Redesigning a two-helix binder against the bacterial cell division protein ZapA

Target, ZapA (possibly one domain of it): MKSIKITILGKQYPLKVEESEEEAMKRIAGYVDDKFRQYKKELNKQPDTTIMTLAALSIAEELFEERKRNRELNQQEDKTLKTVNESLEEFIEEIRQ
Starting binder, a minibinder of 87 residues: MSEKEMQVLFLTLLLIRLSRERYRLLNEMIEELKKSKPNKSKLRDLLERFQEVTEEYRDVKGRYEAAVEEVEEEEEEEEEEEEEEEE

Structure prediction before any mutation:
Amino acid sequence: MKSIKITILGKQYPLKVEESEEEAMKRIAGYVDDKFRQYKKELNKQPDTTIMTLAALSIAEELFEERKRNRELNQQEDKTLKTVNESLEEFIEEIRQ
Amino acid sequence: MSEKEMQVLFLTLLLIRLSRERYRLLNEMIEELKKSKPNKSKLRDLLERFQEVTEEYRDVKGRYEAAVEEVEEEEEEEEEEEEEEEE
């Protein structure tokens, strides 16, 4: 785990990340900052706390949509992975023979 | 937004990204299997990456749940302190 600093609306926050996650978390920070700035541009008369709340709700919406998509996929995941594994096992047996 | 709340937000977004990557990899395997001559080397690479991302997802999910617990504990401590000071 390492601590990195990210910037959101000009303010710095420390985040604890795994070393392999550093690049992904920096890209996420850019996405968050862009989303907050987009809301601030569209709602420039609103307080920053209101803008942050609306952006956080938008992100929560993404999570709910992702959970819905995952439920739809779970029904096919096992069949697909079984087929891929079977195809790979046939390939491995051909090489050994 | 506190540092702990910001940590929860970023772990949420990391979970979303990992879940989308799992979906993308699964769809790529499905599309490759539809071909008349699927590339087995590509399927092996996709499956290995899918397994790696799945492990990452489980790990981050555990850290997410712990981070949420820390925020909830922080809120409870603040409520208890306010009640004690008022009494």

ZapA is a bacterial protein that helps organize the FtsZ ring at the site of cell division. The binder lay against it with two helices. Near the start of its first helix, the binder's Phe10 sat among the target's Ile6, Leu15, Met25, Ile28, Ala29 and Val32, a greasy pocket. Further along, both binder helices followed a long target helix, meeting its Leu81, Val84 and Leu88. Around these oily patches the target offered acidic residues, including Glu21, Glu66 and Glu77, and the binder's Arg63, Arg20 and Arg22 paired with them. Every structure and every change in binding described here was computed, not measured. Each design was made from the running best and compared with it.

The first edit was Ser19Arg, on the binder's first helix. When it was modeled, the complex with the target was predicted to be destabilized, and the starting binder stayed the running best. Ser19 had hydrogen-bonded to the target's Glu66 and Asn70. Arg19 could not be placed with confidence; perhaps a long, charged side chain fitted poorly where a small one had sat.

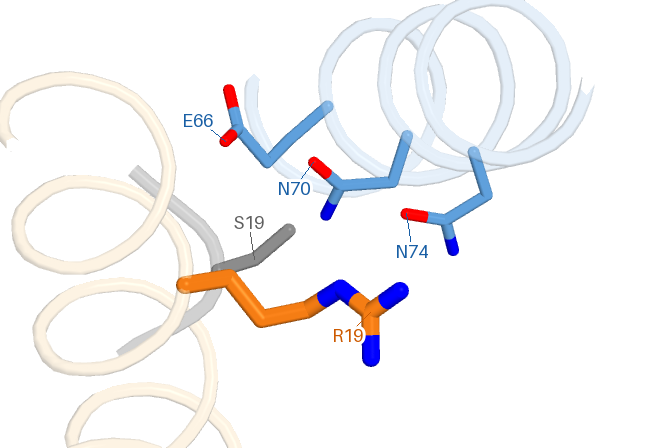
Ser19Arg, with the old side chain in gray, the new one in orange and the target's Glu66, Asn70 and Asn74 in blue. Each close-up shows one of several predicted models, with close polar atoms joined by dashes; some don't hold up in repeat predictions, and the text doesn't count them.

Next came Arg20Lys, annotated as probably a neutral change, so it was not carried forward. The binder's Arg20 had packed on the target's Glu66 and formed a salt bridge with it, close to the like-charged Arg69. Lys20 still packed on Glu66, and its backbone hydrogen-bonded there. Keeping a positive charge beside an acid probably explains the small effect.

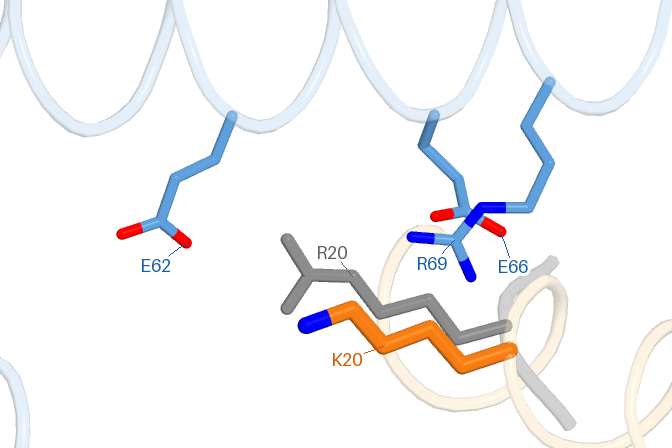
Arg20Lys beside the target's Glu62, Glu66 and Arg69.

The entry for Leu33Ala+Arg44His read: predicted to be an impaired binder. The running best did not change. Leu33, late in the first helix, had packed on the target's Thr83 and Val84, while Arg44, on the second helix, had packed on Leu88. Neither new side chain had a trustworthy position. Ala33 offered less oily surface, but with two edits made together the loss could not be assigned to either.

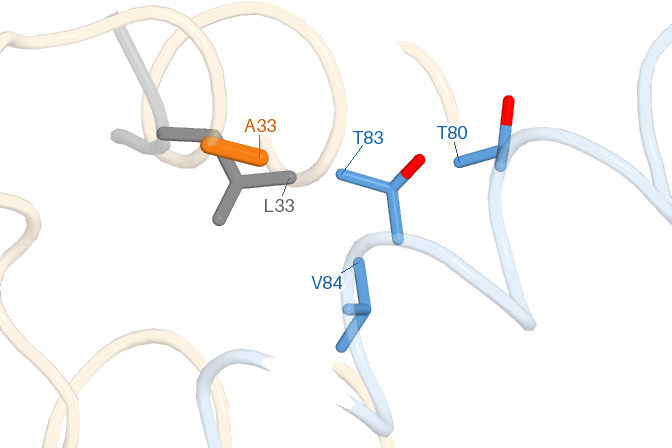
Leu33Ala, with the target's Thr80, Thr83 and Val84.

Leu26Tyr was scored next, and the predicted verdict was detrimental; the edit was dropped. Leu26 had packed on the target's Glu77 and Thr80. The model gave no dependable placement for Tyr26, so its contacts could not be compared. The larger ring may simply have been too big for a space that suited leucine.

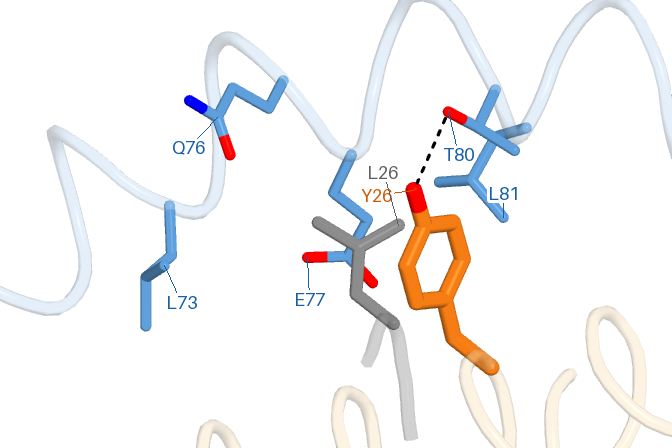
Leu26Tyr, with the target's Leu73, Gln76, Glu77, Thr80 and Leu81.

Leu14Tyr+Leu47Ile, applied to the running best, was predicted to yield a looser binder of the target, and was set aside. Leu14 had packed on the target's Glu21, Met25 and Ile28, and Leu47, on the second helix, on Val84 and Leu88. Neither replacement was modeled confidently. Tyr14 was the larger change in size and polarity, but nothing here separated its effect from that of Ile47.

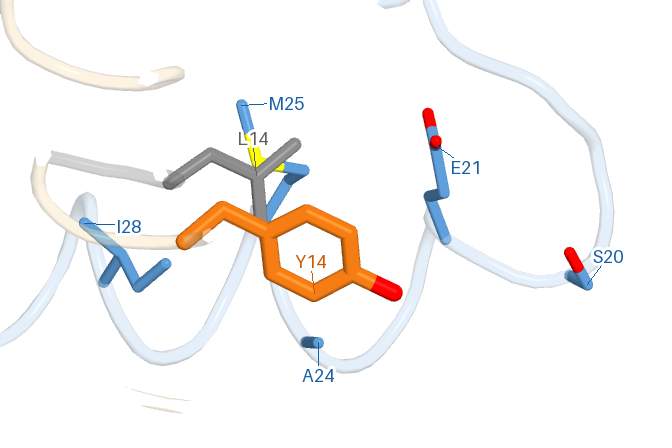
Leu14Tyr, with the target's Ser20, Glu21, Ala24, Met25 and Ile28.

When Met29Glu was modeled, the complex was predicted to be destabilized, and the running best stood. Met29 had packed on the target's Leu81 and Val84, two oily side chains. Glu29 had no reliable pose, but a negative charge facing such a surface would be expected to cost binding.

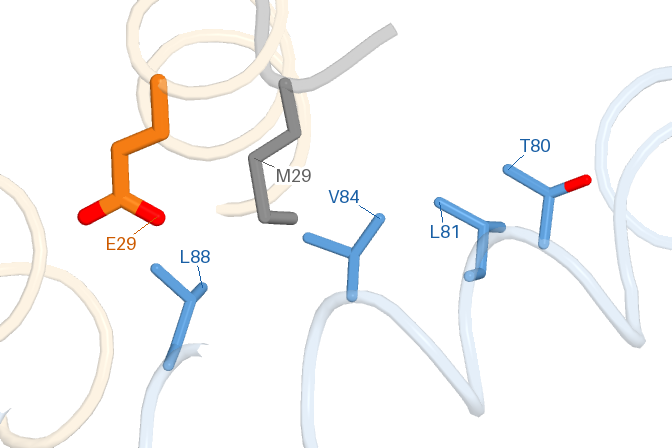
Met29Glu, with the target's Thr80, Leu81, Val84 and Leu88.

Leu33Ile returned to position 33 alone and was annotated as probably a neutral change; the running best was kept. Ile33 packed on the target's Thr83 and Val84 just as Leu33 had. The two side chains are equally oily and alike in size, which probably accounts for the tie. Elsewhere, the binder's Glu56 came close to the target's like-charged Glu21.

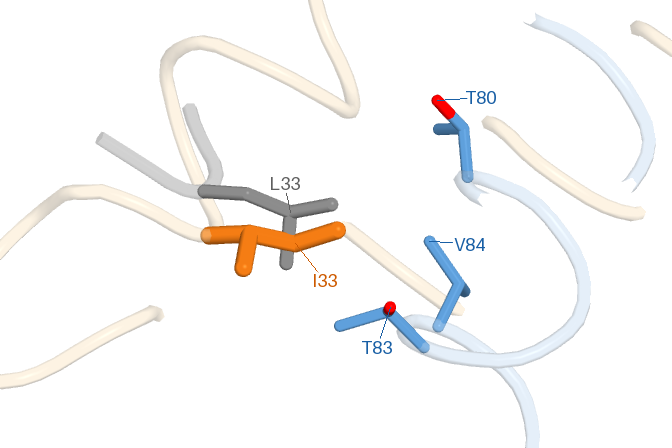
Leu33Ile, with the target's Thr80, Thr83 and Val84.

The entry for Leu33Gln, at the same position, read: predicted to be an equivalent binder. It too was not carried forward. Gln33 kept the packing on the target's Thr83 and Val84, and its side chain hydrogen-bonded to the backbone of Thr83. That new bond may have made up for the less oily side chain.

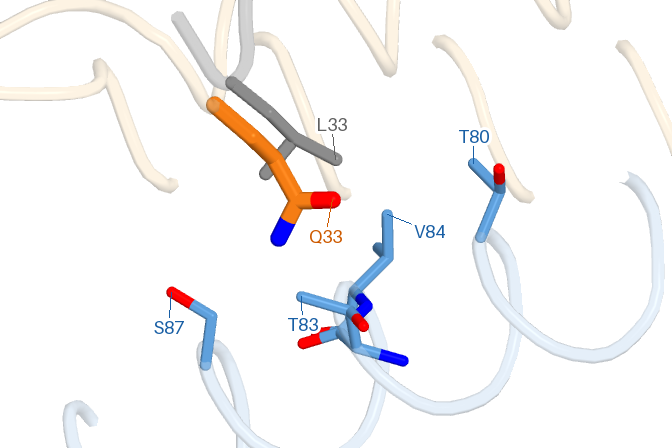
Leu33Gln, with the target's Thr80, Thr83, Val84 and Ser87.

Glu3Tyr was scored at the start of the first helix, with a predicted verdict of detrimental, so Glu3 stayed. It had packed on the target's Pro14. Tyr3 had no clear position in the model. Aromatic rings often pack well on proline, so the known contacts did not explain this result.

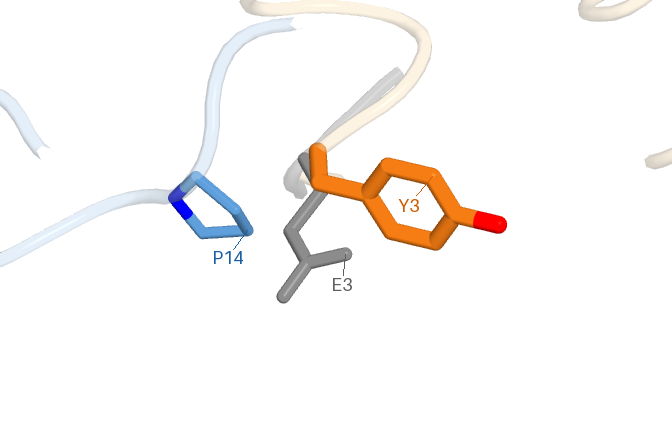
Glu3Tyr, with the target's Pro14.

Lys40His, applied to the second helix, was predicted to yield a tighter binder of the target, and it became the running best. Lys40 had packed on the target's Phe91. His40 kept that contact, added packing on Leu88, and hydrogen-bonded to both the side chain and the backbone of Ser87. A ring that is both aromatic and polar probably suited this mixed surface better than lysine's flexible chain. The binder's Gln7 also gained packing on the target's Lys16.

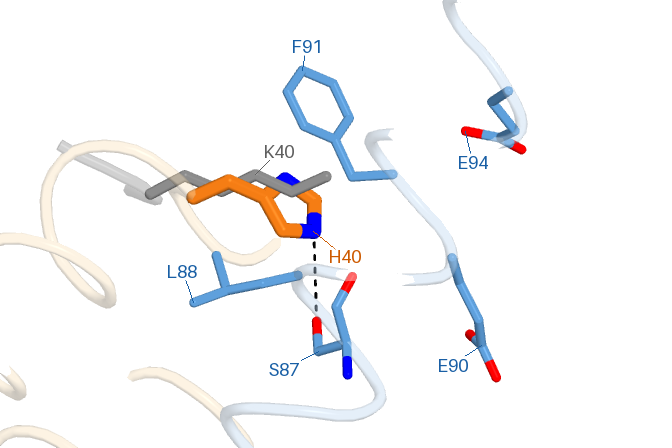
Lys40His, with the target's Ser87, Leu88, Glu90, Phe91 and Glu94.

When Arg17Glu+Arg44Ala was modeled on the His40 design, the complex was predicted to be stabilized, and both edits were carried forward. Arg17 had packed on the target's Ile28; Glu17 instead formed a salt bridge with Arg27, a pairing of opposite charges. Arg44 had only grazed Leu88 in the running best, whereas the small, oily Ala44 packed on it. Both changes looked favorable, but their shares of the gain were unknown.

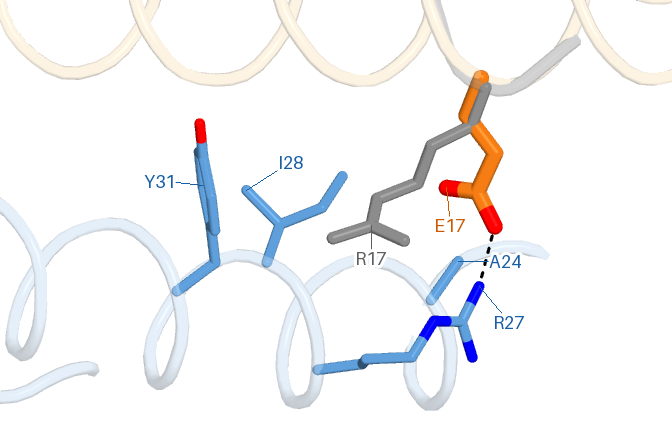
Arg17Glu, with the target's Ala24, Arg27, Ile28 and Tyr31.

Leu13Ala was annotated as probably a neutral change, and Leu13 was retained. It had packed on the target's Ile28, Tyr31 and Ile59; the smaller Ala13 reached only Ile28. The binder's Phe10 gained a contact with Ile8, which may have offset part of the loss, while Glu56 again came near the like-charged Glu21.

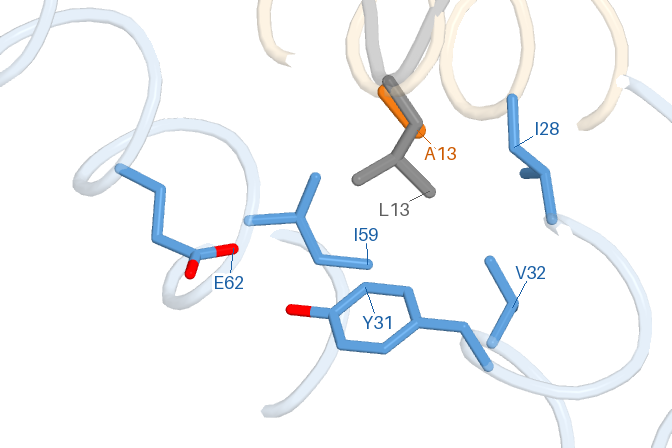
Leu13Ala, with the target's Ile28, Tyr31, Val32, Ile59 and Glu62.

The entry for Asn27His read: predicted to be an equivalent binder. The running best was unchanged. Neither Asn27 nor His27 had a lasting contact with the target, so a change of side chain there had little to act on.

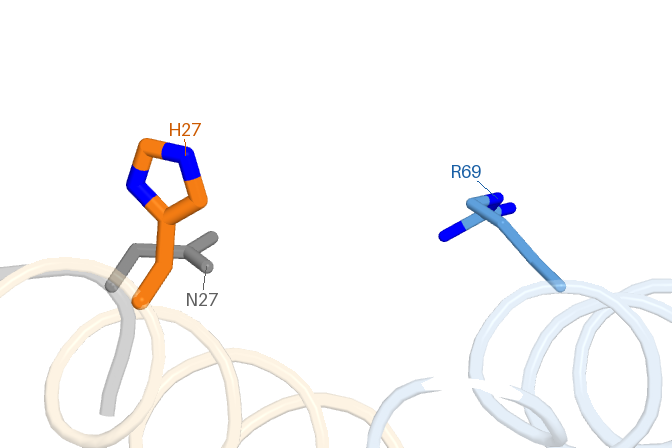
Asn27His, with the target's Arg69.

Ile16His was scored on the first helix; the predicted verdict was beneficial, and the design became the running best. Ile16 had packed on the target's Glu62 and Leu63. His16 kept Leu63, and both packed on and hydrogen-bonded to Glu66. A polar ring probably suited this half-oily, half-acidic spot better than a purely oily chain. Nearby contacts shifted too: the binder's Leu9 left Ala56 and Ile59 for Val32, Leu13 gained Leu63, Tyr23 gained Asn74, and Ser19 lost its hydrogen bond to Asn70.

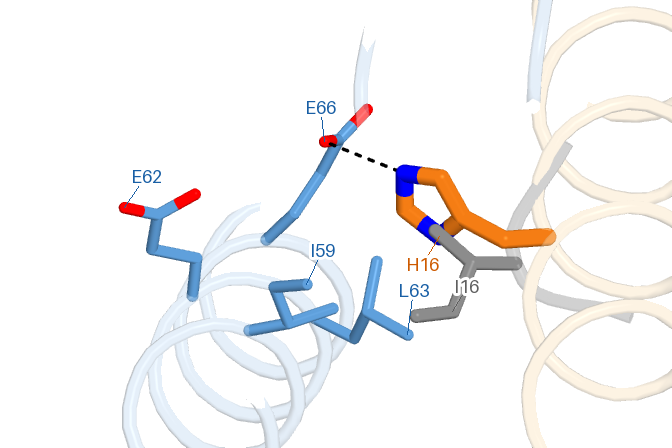
Ile16His, with the target's Ile59, Glu62, Leu63 and Glu66.

Tyr23Thr, applied to that design, was predicted to yield a binder equivalent to the running best, which kept its tyrosine. Tyr23 had packed on the target's Asn70, Leu73 and Asn74. Thr23 still packed on Asn70 and Leu73 and hydrogen-bonded to Asn74, which may have compensated for the lost ring.

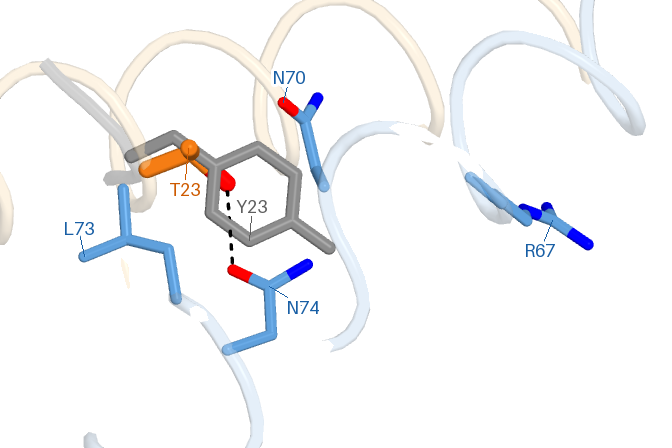
Tyr23Thr, with the target's Arg67, Asn70, Leu73 and Asn74.

When Thr12Ala+Asp59Ser was modeled, the complex was predicted to be destabilized, and neither edit was kept. Thr12 had made only a marginal contact with the target's Leu63, and Asp59 no steady one. Ala12 and Ser59 made none either. The contacts did not explain the loss, nor show which edit caused it.

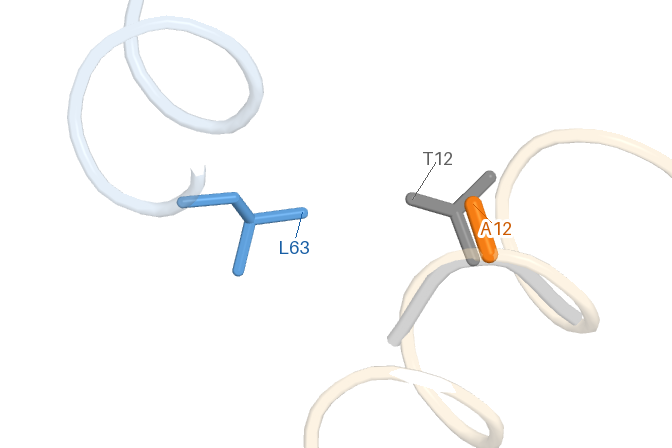
Thr12Ala, with the target's Leu63.

Ala44Ile, on the second helix, was annotated as probably a worse binder, so Ala44 remained. Both side chains packed on the target's Leu88, so the contacts offered no explanation. The extra bulk may have been unwelcome, but that is only a guess.

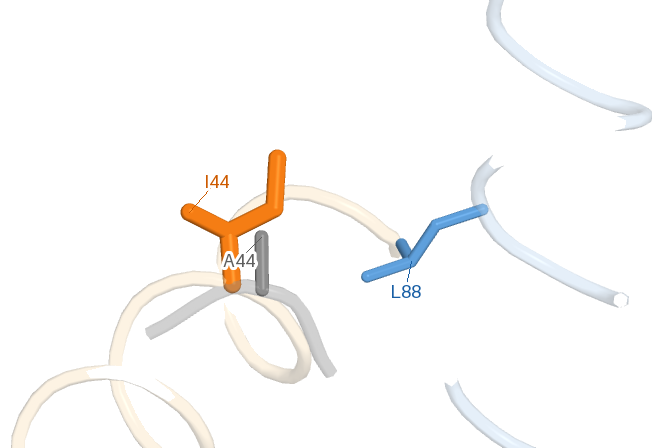
Ala44Ile, with the target's Leu88.

The entry for Arg63Tyr read: predicted to be an impaired binder. Arg63 was retained. It had packed on the target's Met1 and formed a salt bridge with Glu21. Tyr63 kept Met1 and gained packing and a hydrogen bond at Glu18, but, being uncharged, it lost the salt bridge, a likely reason for the result. The binder's Met6, Leu9 and Leu13 also lost contacts, with Ile8, Val32 and Tyr31 respectively.

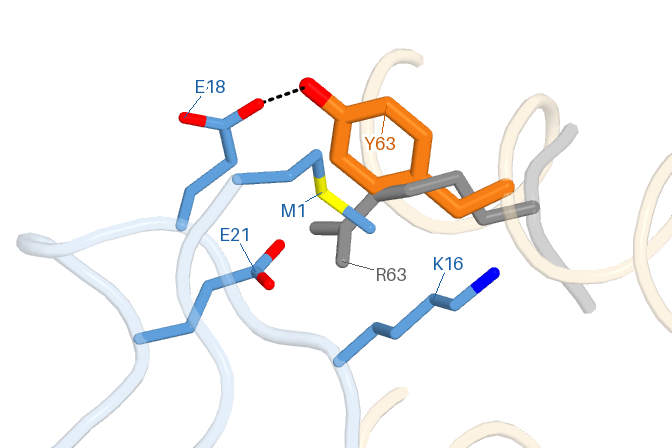
Arg63Tyr, with the target's Met1, Lys16, Glu18 and Glu21.

The overall best was therefore the design carrying Lys40His, Arg17Glu+Arg44Ala and Ile16His, predicted to bind far better than the starting binder: MSEKEMQVLFLTLLLHELSRERYRLLNEMIEELKKSKPNHSKLADLLERFQEVTEEYRDVKGRYEAAVEEVEEEEEEEEEEEEEEEE

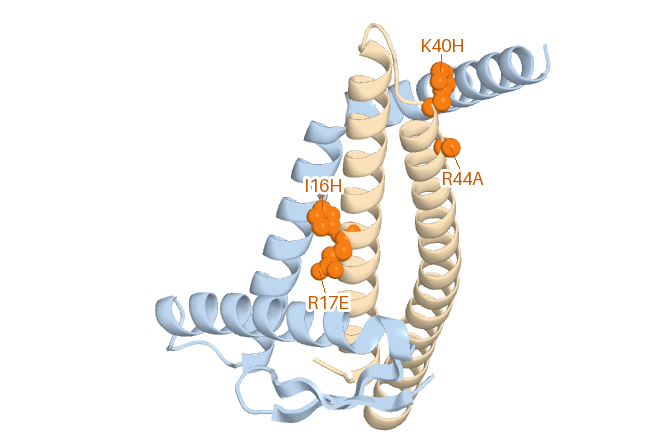
The whole final complex, with the target in pale blue, the binder in pale orange and the side chains that differ from the start as orange spheres.

For this target, the predictions favor an oily core with well-matched polar residues around it. Phe10 fills the pocket near the target's Met25 and Ile28, and Leu43 and Phe50 support the second helix; none of these three was tested. Position 29 wants an oily side chain, not an acid, and position 26 favored leucine over tyrosine. Positions 13 and 33 were more forgiving: alanine was tolerated at the first, isoleucine or glutamine at the second. Positive charge belongs at position 20, where arginine and lysine did equally well beside Glu66, and at position 63, facing Glu21. Histidine is favored at position 16, near Leu63 and Glu66, and at position 40, near Ser87 and Phe91. Glutamate at 17, facing Arg27, and alanine at 44, against Leu88, came as a pair, so their separate worth is unsure, though isoleucine at 44 was predicted to be worse. The predictions advise against arginine at 19 and tyrosine at 3, 26 or 63. The doubts about tyrosine at 14 and alanine at 12 rest on paired edits and remain open.